# Side-chain changes in a minibinder against a GreA/GreB domain protein

The binder covers two neighbouring surfaces of its target, a transcription elongation factor GreA/GreB C-terminal domain-containing protein from the Parcubacteria group. One is a helical face with many polar and charged side chains. The other is a largely hydrophobic patch on strands, bordered by loops.

Target sequence: MNQERKKVLLNRLGKYLVQSRENADRSQKTLQYYAEQALSSWSIAGERKHAETELKLTQGLLEKAQMIRREVTASSEASLVRVFPPCFVVIELEGNKKKENRFYFLEVGSQIPGLKMISPSSPLGQAILNKRVGEHFSCEVETATISGTIKKIE

Starting binder, 92 residues: MTEEEKEKLKELLEENIDDIYFVFKDNGYKVDEVSVAGDYLKLKVSYNGVVLSKEISAEDFKNVLGSQVVIPLLNEVNKYKPILDLLKDDDE

Modelled complex:
Amino acid sequence: MNQERKKVLLNRLGKYLVQSRENADRSQKTLQYYAEQALSSWSIAGERKHAETELKLTQGLLEKAQMIRREVTASSEASLVRVFPPCFVVIELEGNKKKENRFYFLEVGSQIPGLKMISPSSPLGQAILNKRVGEHFSCEVETATISGTIKKIE
Amino acid sequence: MTEEEKEKLKELLEENIDDIYFVFKDNGYKVDEVSVAGDYLKLKVSYNGVVLSKEISAEDFKNVLGSQVVIPLLNEVNKYKPILDLLKDDDE
């Protein structure tokens, strides 16, 4: 991944990791609260189960963010000929939506606010994987088709 | 898949149905349908005016642990979010 892109991403990941740890800590405390209420009977079993689900969600997001940081930190800064994670990719859409879309292409995909991320496991990621600059891609999902070209790989 | 595994799938769905609706709504989806149909879990969600329909086989689902049905379902649907966002008419 390009050195500038790598620095920007690592800075944003650092800020998100602080928030993600706080979210996981809060979820843990919520679960502890309902676990301590376990003597109070059946009426809180649903709340405890929801708190368990929420804790696993927030822990999973934290773990994914940590894995992304490791992937990006360990990445080569050498130029890429083909789309391959980790990198920064610019695509140009075809048709009446001829606009550029910019995203990080990462082995571990996550939902991080303010960051556009694609992984090889996603339909769009599969369509662009191993493509060169100037190559065409097409991706279909349900009733929609997205197509375009690779503009830039950083 | 055995009849016992199919019955377990129904039980897991019943135990998790409220979490599915809540978690998916919290992640920007509208849940249109979630049900067991034969050997499949059927999930229909709406996002950005597009309906995404997924059928998850009981075989794929037997690696779901206990009350963790919601997380694998959300992860599967989230794989489509990047392309669905490209179809969005709103500002980026």

All structures and binding effects here come from computation, and none is a laboratory measurement.

Binder helix 1 and the early part of helix 3 meet the target's helical face, from Lys49 to Lys64. The rest of helix 3 crosses the hydrophobic patch, while binder strand 3 lies beside target Glu142. Every mutation is in the binder, and each variant is compared with the template, the best design up to that point.

## Helix 3 and the adjoining strand

Leu52Ile, Lys79Arg and Glu92Leu together give a large predicted loss, with no reliable binding pose. In the template, Leu52 on strand 3 rests against target Glu142, Lys79 on helix 3 lies against target Ser121 and Ser122, and Glu92 in the tail has no lasting contact. The changed branching at 52 or the bulkier charged group at 79 may fit poorly, but the effects cannot be separated.

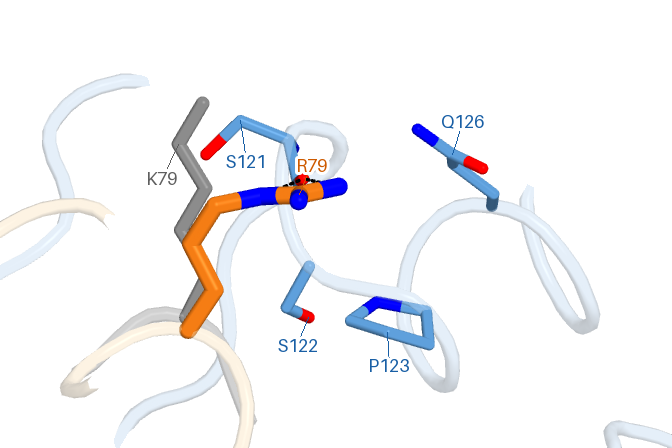
Lys79Arg near target Ser121, Ser122 and Pro123, with the old side chain gray, the new one orange and target residues blue. Each close-up shows one of several predicted models, with close polar atoms joined by dashes; the discussion ignores those that don't recur across predictions.

Pro72Val ranks better and becomes the template. Neither residue holds a steady contact with the target, so the effect is probably indirect: proline lacks a backbone NH, and replacing it may let helix 3 settle differently. Binder Ser67 and Val70 now pack against target Thr53, and Ser67 hydrogen bonds to target Lys56. Further along, binder Lys79 loses target Ser121 and binder Tyr80 loses target Val141.

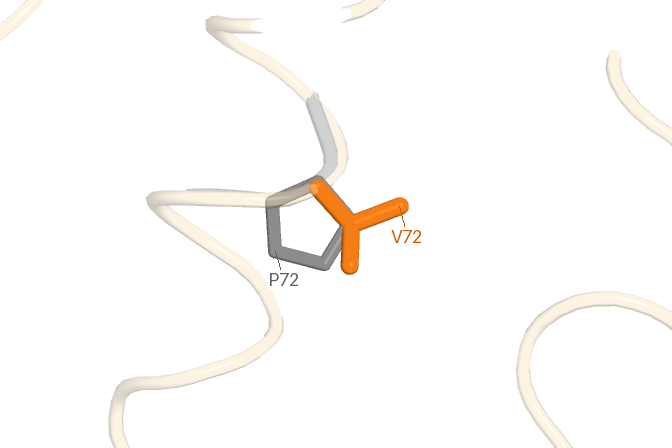
Pro72Val, with no target residue near enough to be drawn.

## The hydrophobic patch and the helical face

Combining Asn16Met, Ser53Lys, Ile83Trp and Leu86His ranks far worse, and the complex cannot be modelled with confidence. Binder Ile83 normally sits against target Leu124, Cys139, Val141 and Ile146, and binder Leu86 against target Leu93, Asn101, Phe103 and Ile146. Tryptophan may crowd this patch, and histidine is more polar than the leucine it replaces. Met16 also cannot repeat the asparagine's side-chain hydrogen bonding to target Lys49. Binder Ser53 bonds to target Glu142 through backbone, so the effect of lysine there is less obvious.

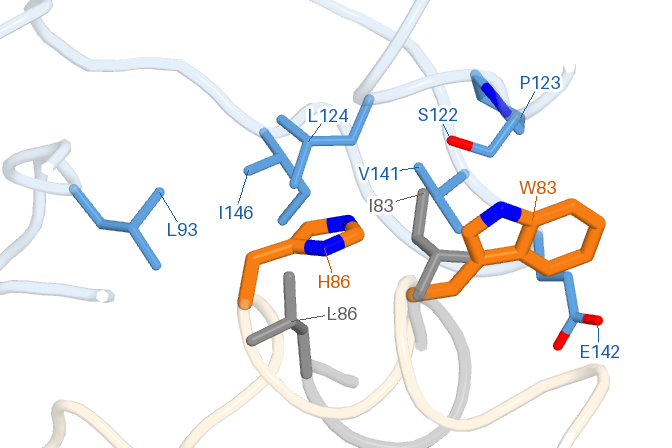
Ile83Trp and Leu86His among target Leu93, Leu124, Val141 and Ile146.

With Ser67Tyr, Pro82Gln, Ile83Tyr and Asp91Tyr, the predicted loss is large and no dependable pose emerges. Position 83 again receives an aromatic ring, while another replaces the small serine beside target Thr53 and Lys56. Either could be too bulky. Binder Pro82 also gives up its fit against target Ile118, whereas Asp91 only grazes target Lys99 to begin with.

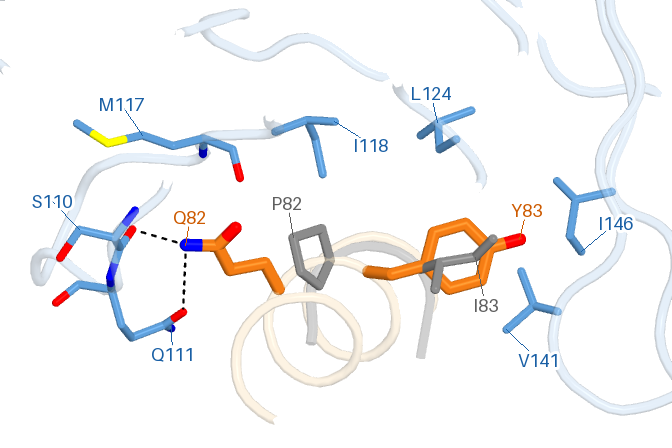
Ile83Tyr and Pro82Gln near target Ile118, Leu124, Val141 and Ile146.

Asp19Phe, Ile71Thr and Pro82Lys rank far worse as a group, leaving the binder's placement uncertain. Asp19 on helix 1 hydrogen bonds to target His50 and Thr53, which a phenylalanine side chain cannot do. Threonine offers less nonpolar surface than Ile71 presents to target Lys56 and Leu57, and Lys82 brings a charge toward target Ile118. Any of these could contribute.

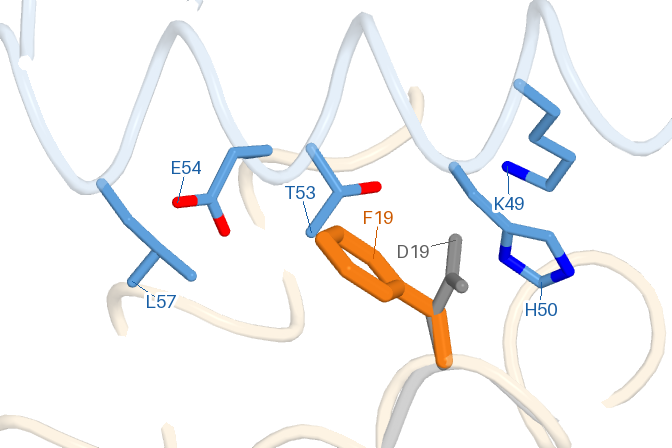
Asp19Phe, laid onto the earlier design's pose, beside target His50, Thr53 and Leu57.

## Around the target's serine loop

Lys79Glu ranks about level with the template and is not kept. The glutamate still lies against target Ser122 and adds hydrogen bonds to target Ser119 and Ser121, while binder Tyr80 regains target Val141. Serine hydroxyls suit a carboxylate, but on an exposed surface such bonds may merely replace bonds to water.

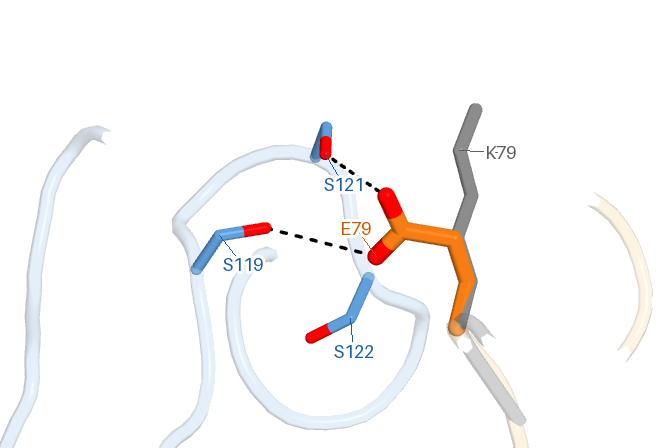
Lys79Glu with target Ser119, Ser121 and Ser122.

Tyr80Ser alone brings a large predicted loss, and no convincing pose remains. The tyrosine on helix 3 packs against target Pro123, a favourable pairing of an aromatic face with a proline ring. Serine keeps a hydroxyl but has neither the reach nor the flat surface. Because nothing else changes, this is direct evidence that position 80 matters to the prediction.

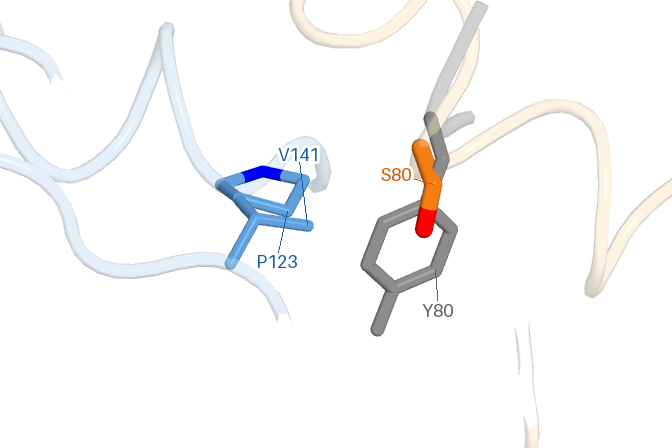
Tyr80Ser, laid onto the earlier design's pose, near target Pro123 and Val141.

The combination of Tyr80Ala, Ile83Val and Asp91Phe ranks far worse, also without a trustworthy pose. Removing the ring from target Pro123 could be enough, given the serine result. That leaves little to conclude about trimming position 83 in the hydrophobic patch, or about placing phenylalanine near target Lys99.

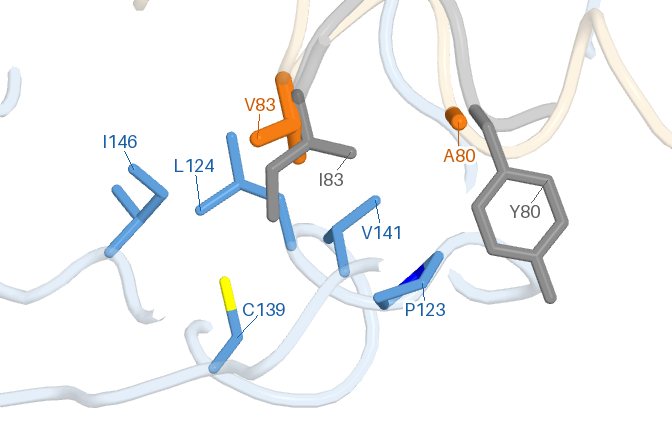
Ile83Val and Tyr80Ala near target Pro123, Leu124, Val141 and Ile146.

## Along helix 3 and the target's strands

Gln68Glu, Ile83Ala and Asp89Gln yield a predicted gain, and all three enter the template. Glu68 has only marginal contact with target Lys56, where the glutamine packed, and Ala83 just brushes target Leu124, Val141 and Ile146. However, binder Leu86 now reaches target Leu124. Gln89, replacing an aspartate with no stable partner, forms a backbone hydrogen bond with target Lys99 and a hydrogen bond with target Asn101. A smaller residue at 83 may let the end of the helix seat better, though no mutation here is tested alone.

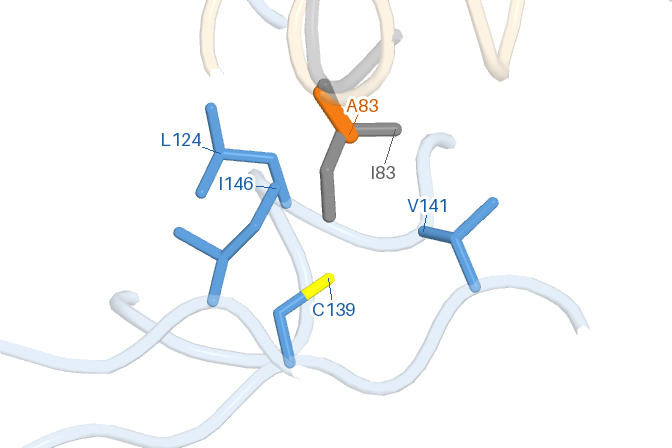
Ile83Ala facing target Leu124, Cys139, Val141 and Ile146.

Leu52Met, Lys79Gly and Leu84Tyr rank far worse. Tyr84 packs against target Val141, which the leucine only skimmed, but Met52 loses most of the contact with target Glu142 and Gly79 hardly reaches target Ser122 and Pro123. Glycine also tends to destabilize helices, so the added aromatic contact may be outweighed by looser packing elsewhere.

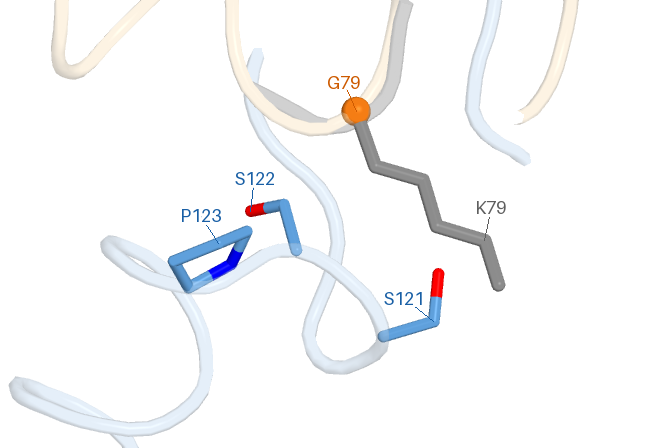
Lys79Gly beside target Ser121, Ser122 and Pro123.

A large predicted loss follows from Glu15Met, Asn16Asp, Leu86Lys and Leu87Phe, with no well-defined pose. On helix 1, Asn16 hydrogen bonds to target Lys49 and Glu15 is at the edge of contact with it. The likelier problem is on helix 3, where lysine would carry a charge in among target Leu93, Phe103, Leu124 and Ile146. Phenylalanine may also be too large for the place of binder Leu87 against target Ala144 and Ile146.

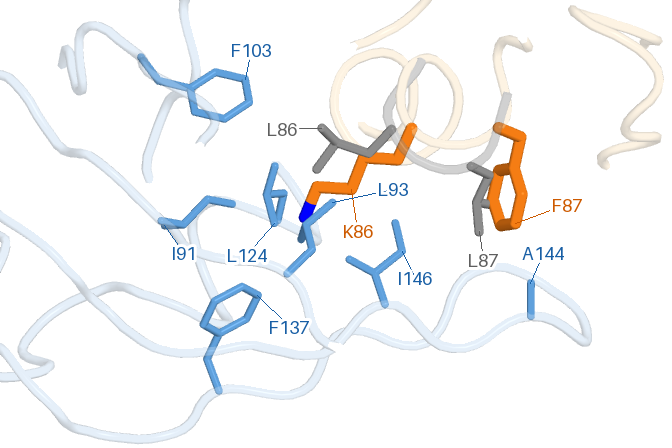
Leu86Lys and Leu87Phe, laid onto the earlier design's pose, near target Leu93, Phe103, Ala144 and Ile146.

Lys79Glu, now on the template containing Ala83, again leaves the ranking essentially unchanged and is not adopted. It makes the same hydrogen bonds to target Ser119 and Ser121 and keeps the contact with target Ser122. This position appears to accept either charge.

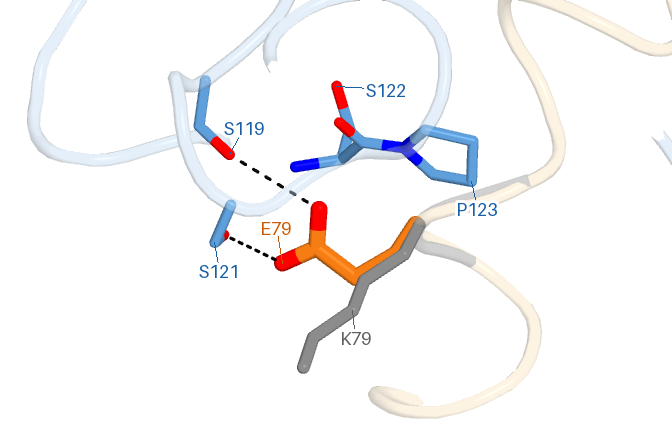
Lys79Glu near target Ser119, Ser121, Ser122 and Pro123.

Glu15Asp, Leu86Arg, Leu87Asp and Glu92Gln rank far worse, and the pose is unresolved. The changes at 15 and 92 are conservative and affect residues with little or no target contact. Suspicion therefore falls on the two leucines flanking target Ile146, since burying charged replacements would strip them of water on a mostly nonpolar surface.

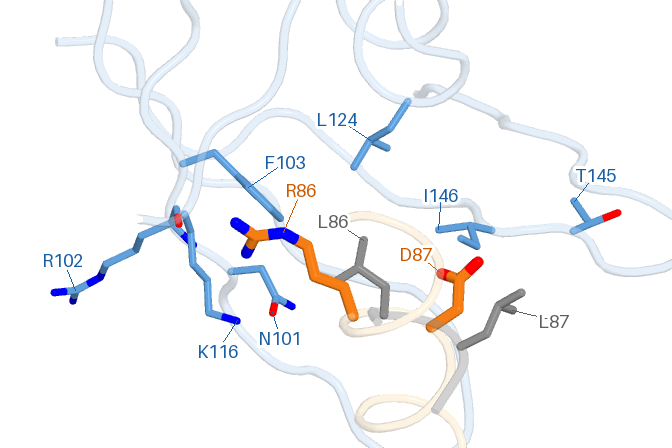
Leu86Arg and Leu87Asp, laid onto the earlier design's pose, near target Asn101, Phe103, Leu124 and Ile146.

## The helical face and the rim of the patch

Phe22Arg produces no appreciable change in ranking, so the template stays. The phenylalanine on helix 1 has no steady target partner, whereas arginine forms a salt bridge with target Glu54. The charges match, but an exposed ion pair may offer little net benefit.

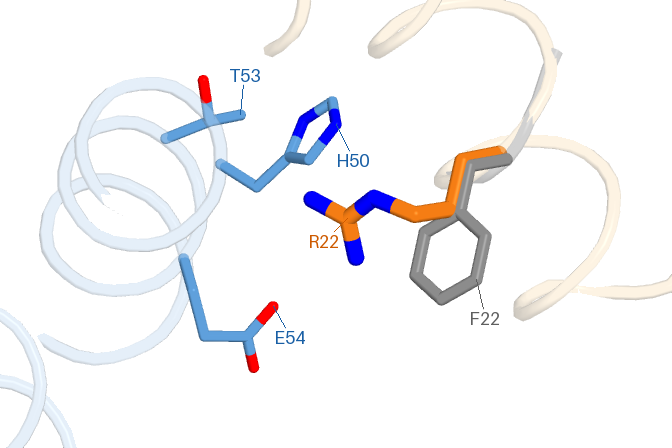
Phe22Arg near target His50, Thr53 and Glu54.

Asp18Asn, Val23Ser, Asn75Met and Lys81Thr add up to a large predicted loss. Ser23 retains little of the valine's packing on target Leu57, Met75 gives up the hydrogen bond to target Lys64, and Asn18 loses a faint contact with target His50. Binder Ser67 also loses its bond to target Lys56. Thr81 gains a hydrogen bond to target Gln111, which the lysine scarcely reached, but this apparently cannot offset the weakened contacts along the helical face.

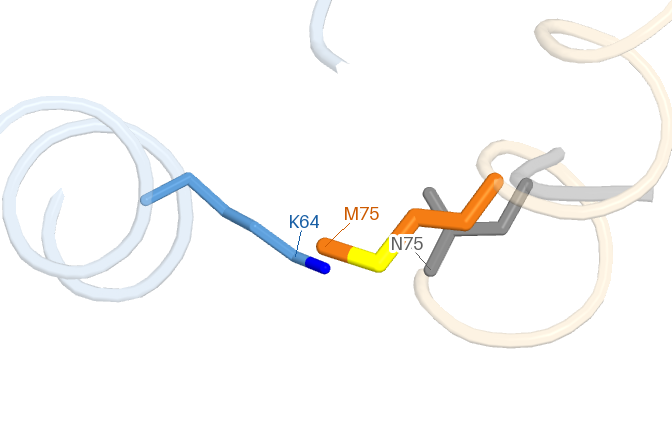
Asn75Met beside target Lys64.

Phe22Arg, Lys54Arg, Leu87Ile and Asp90Leu rank better and are carried forward together. Arg22 again pairs with target Glu54, while binder position 54 on strand 3 has no steady contact before or after. Ile87 keeps target Ala144 and Ile146 and adds target Val141. Leu90 packs against target Leu93 and Gly95, where the aspartate had no regular partner, and binder Gln89 gains a hydrogen bond to target Asn96. Since Arg22 alone made little difference, wider nonpolar coverage by 87 and 90 is the plausible explanation, though neither is isolated.

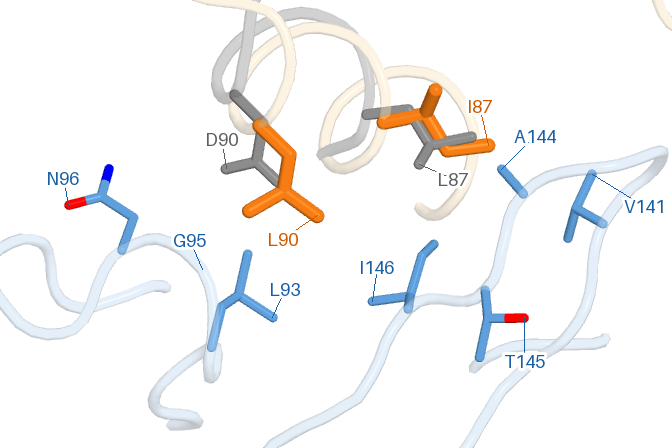
Leu87Ile and Asp90Leu with target Leu93, Gly95, Val141, Ala144 and Ile146.

Ser67Thr ranks much the same as the template and is not retained. The serine packs against target Thr53 and Lys56, whereas threonine packs against target Lys49 and Thr53 and hydrogen bonds to target Lys56. Binder Glu15 gains a backbone hydrogen bond with target Lys49, but binder Asp19 loses its packing on target His50. The extra methyl group seems to rearrange contacts without net benefit.

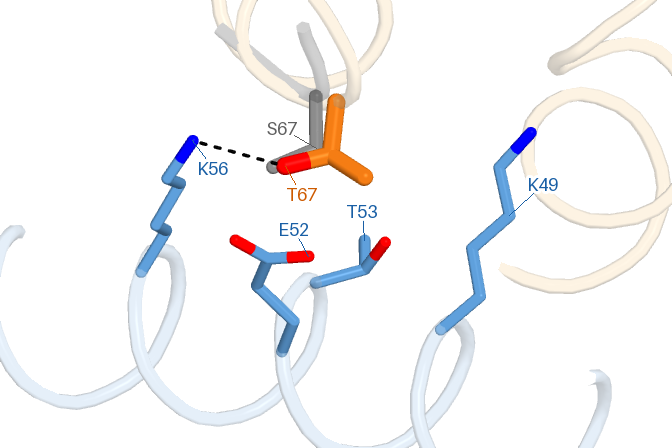
Ser67Thr among target Lys49, Glu52, Thr53 and Lys56.

## The whole interface

The best design carries Phe22Arg, Lys54Arg, Gln68Glu, Pro72Val, Ile83Ala, Leu87Ile, Asp89Gln and Asp90Leu. It ranks far better than the start, and its interface is predicted with confidence.

Final binder: MTEEEKEKLKELLEENIDDIYRVFKDNGYKVDEVSVAGDYLKLKVSYNGVVLSREISAEDFKNVLGSEVVIVLLNEVNKYKPALDLIKQLDE

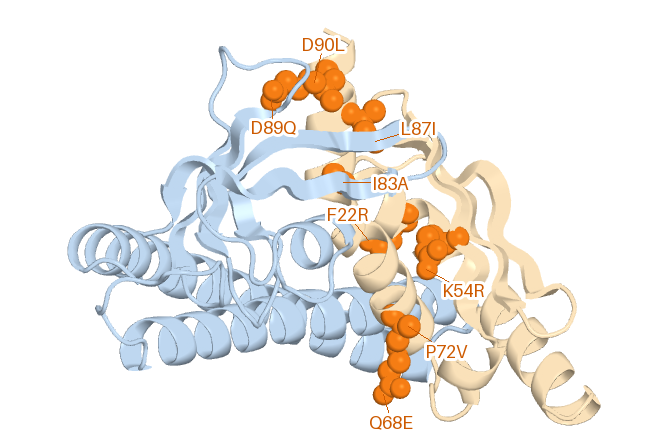
The final complex, with the target pale blue, the binder pale orange and side chains that differ from the start as orange spheres.

On the target's strands, the predictions favor aliphatic side chains at binder positions 86, 87 and 90, covering target Leu93, Phe103, Leu124, Val141 and Ile146. They also favor an aromatic ring at 80 against target Pro123. Alanine serves at 83, with Pro82 against target Ile118, Gln89 bonding to target Asn96 and Asn101, and Leu52 against target Glu142.

On the helical face, the favored design uses binder Asn16, Asp19 and Asn75 as hydrogen-bond partners for target Lys49, His50 and Thr53, and Lys64, respectively. Binder Val23 and Ile71 cover target Leu57. Serine or threonine suits position 67, and valine is preferred to proline at 72.

The clearest change to avoid is shrinking binder Tyr80. Aromatics at 83, charges at 86 or 87 and glycine at 79 also look unfavorable, although they appear only alongside other mutations. Extra polar contacts from binder Glu79 or Arg22 bring no predicted gain on their own.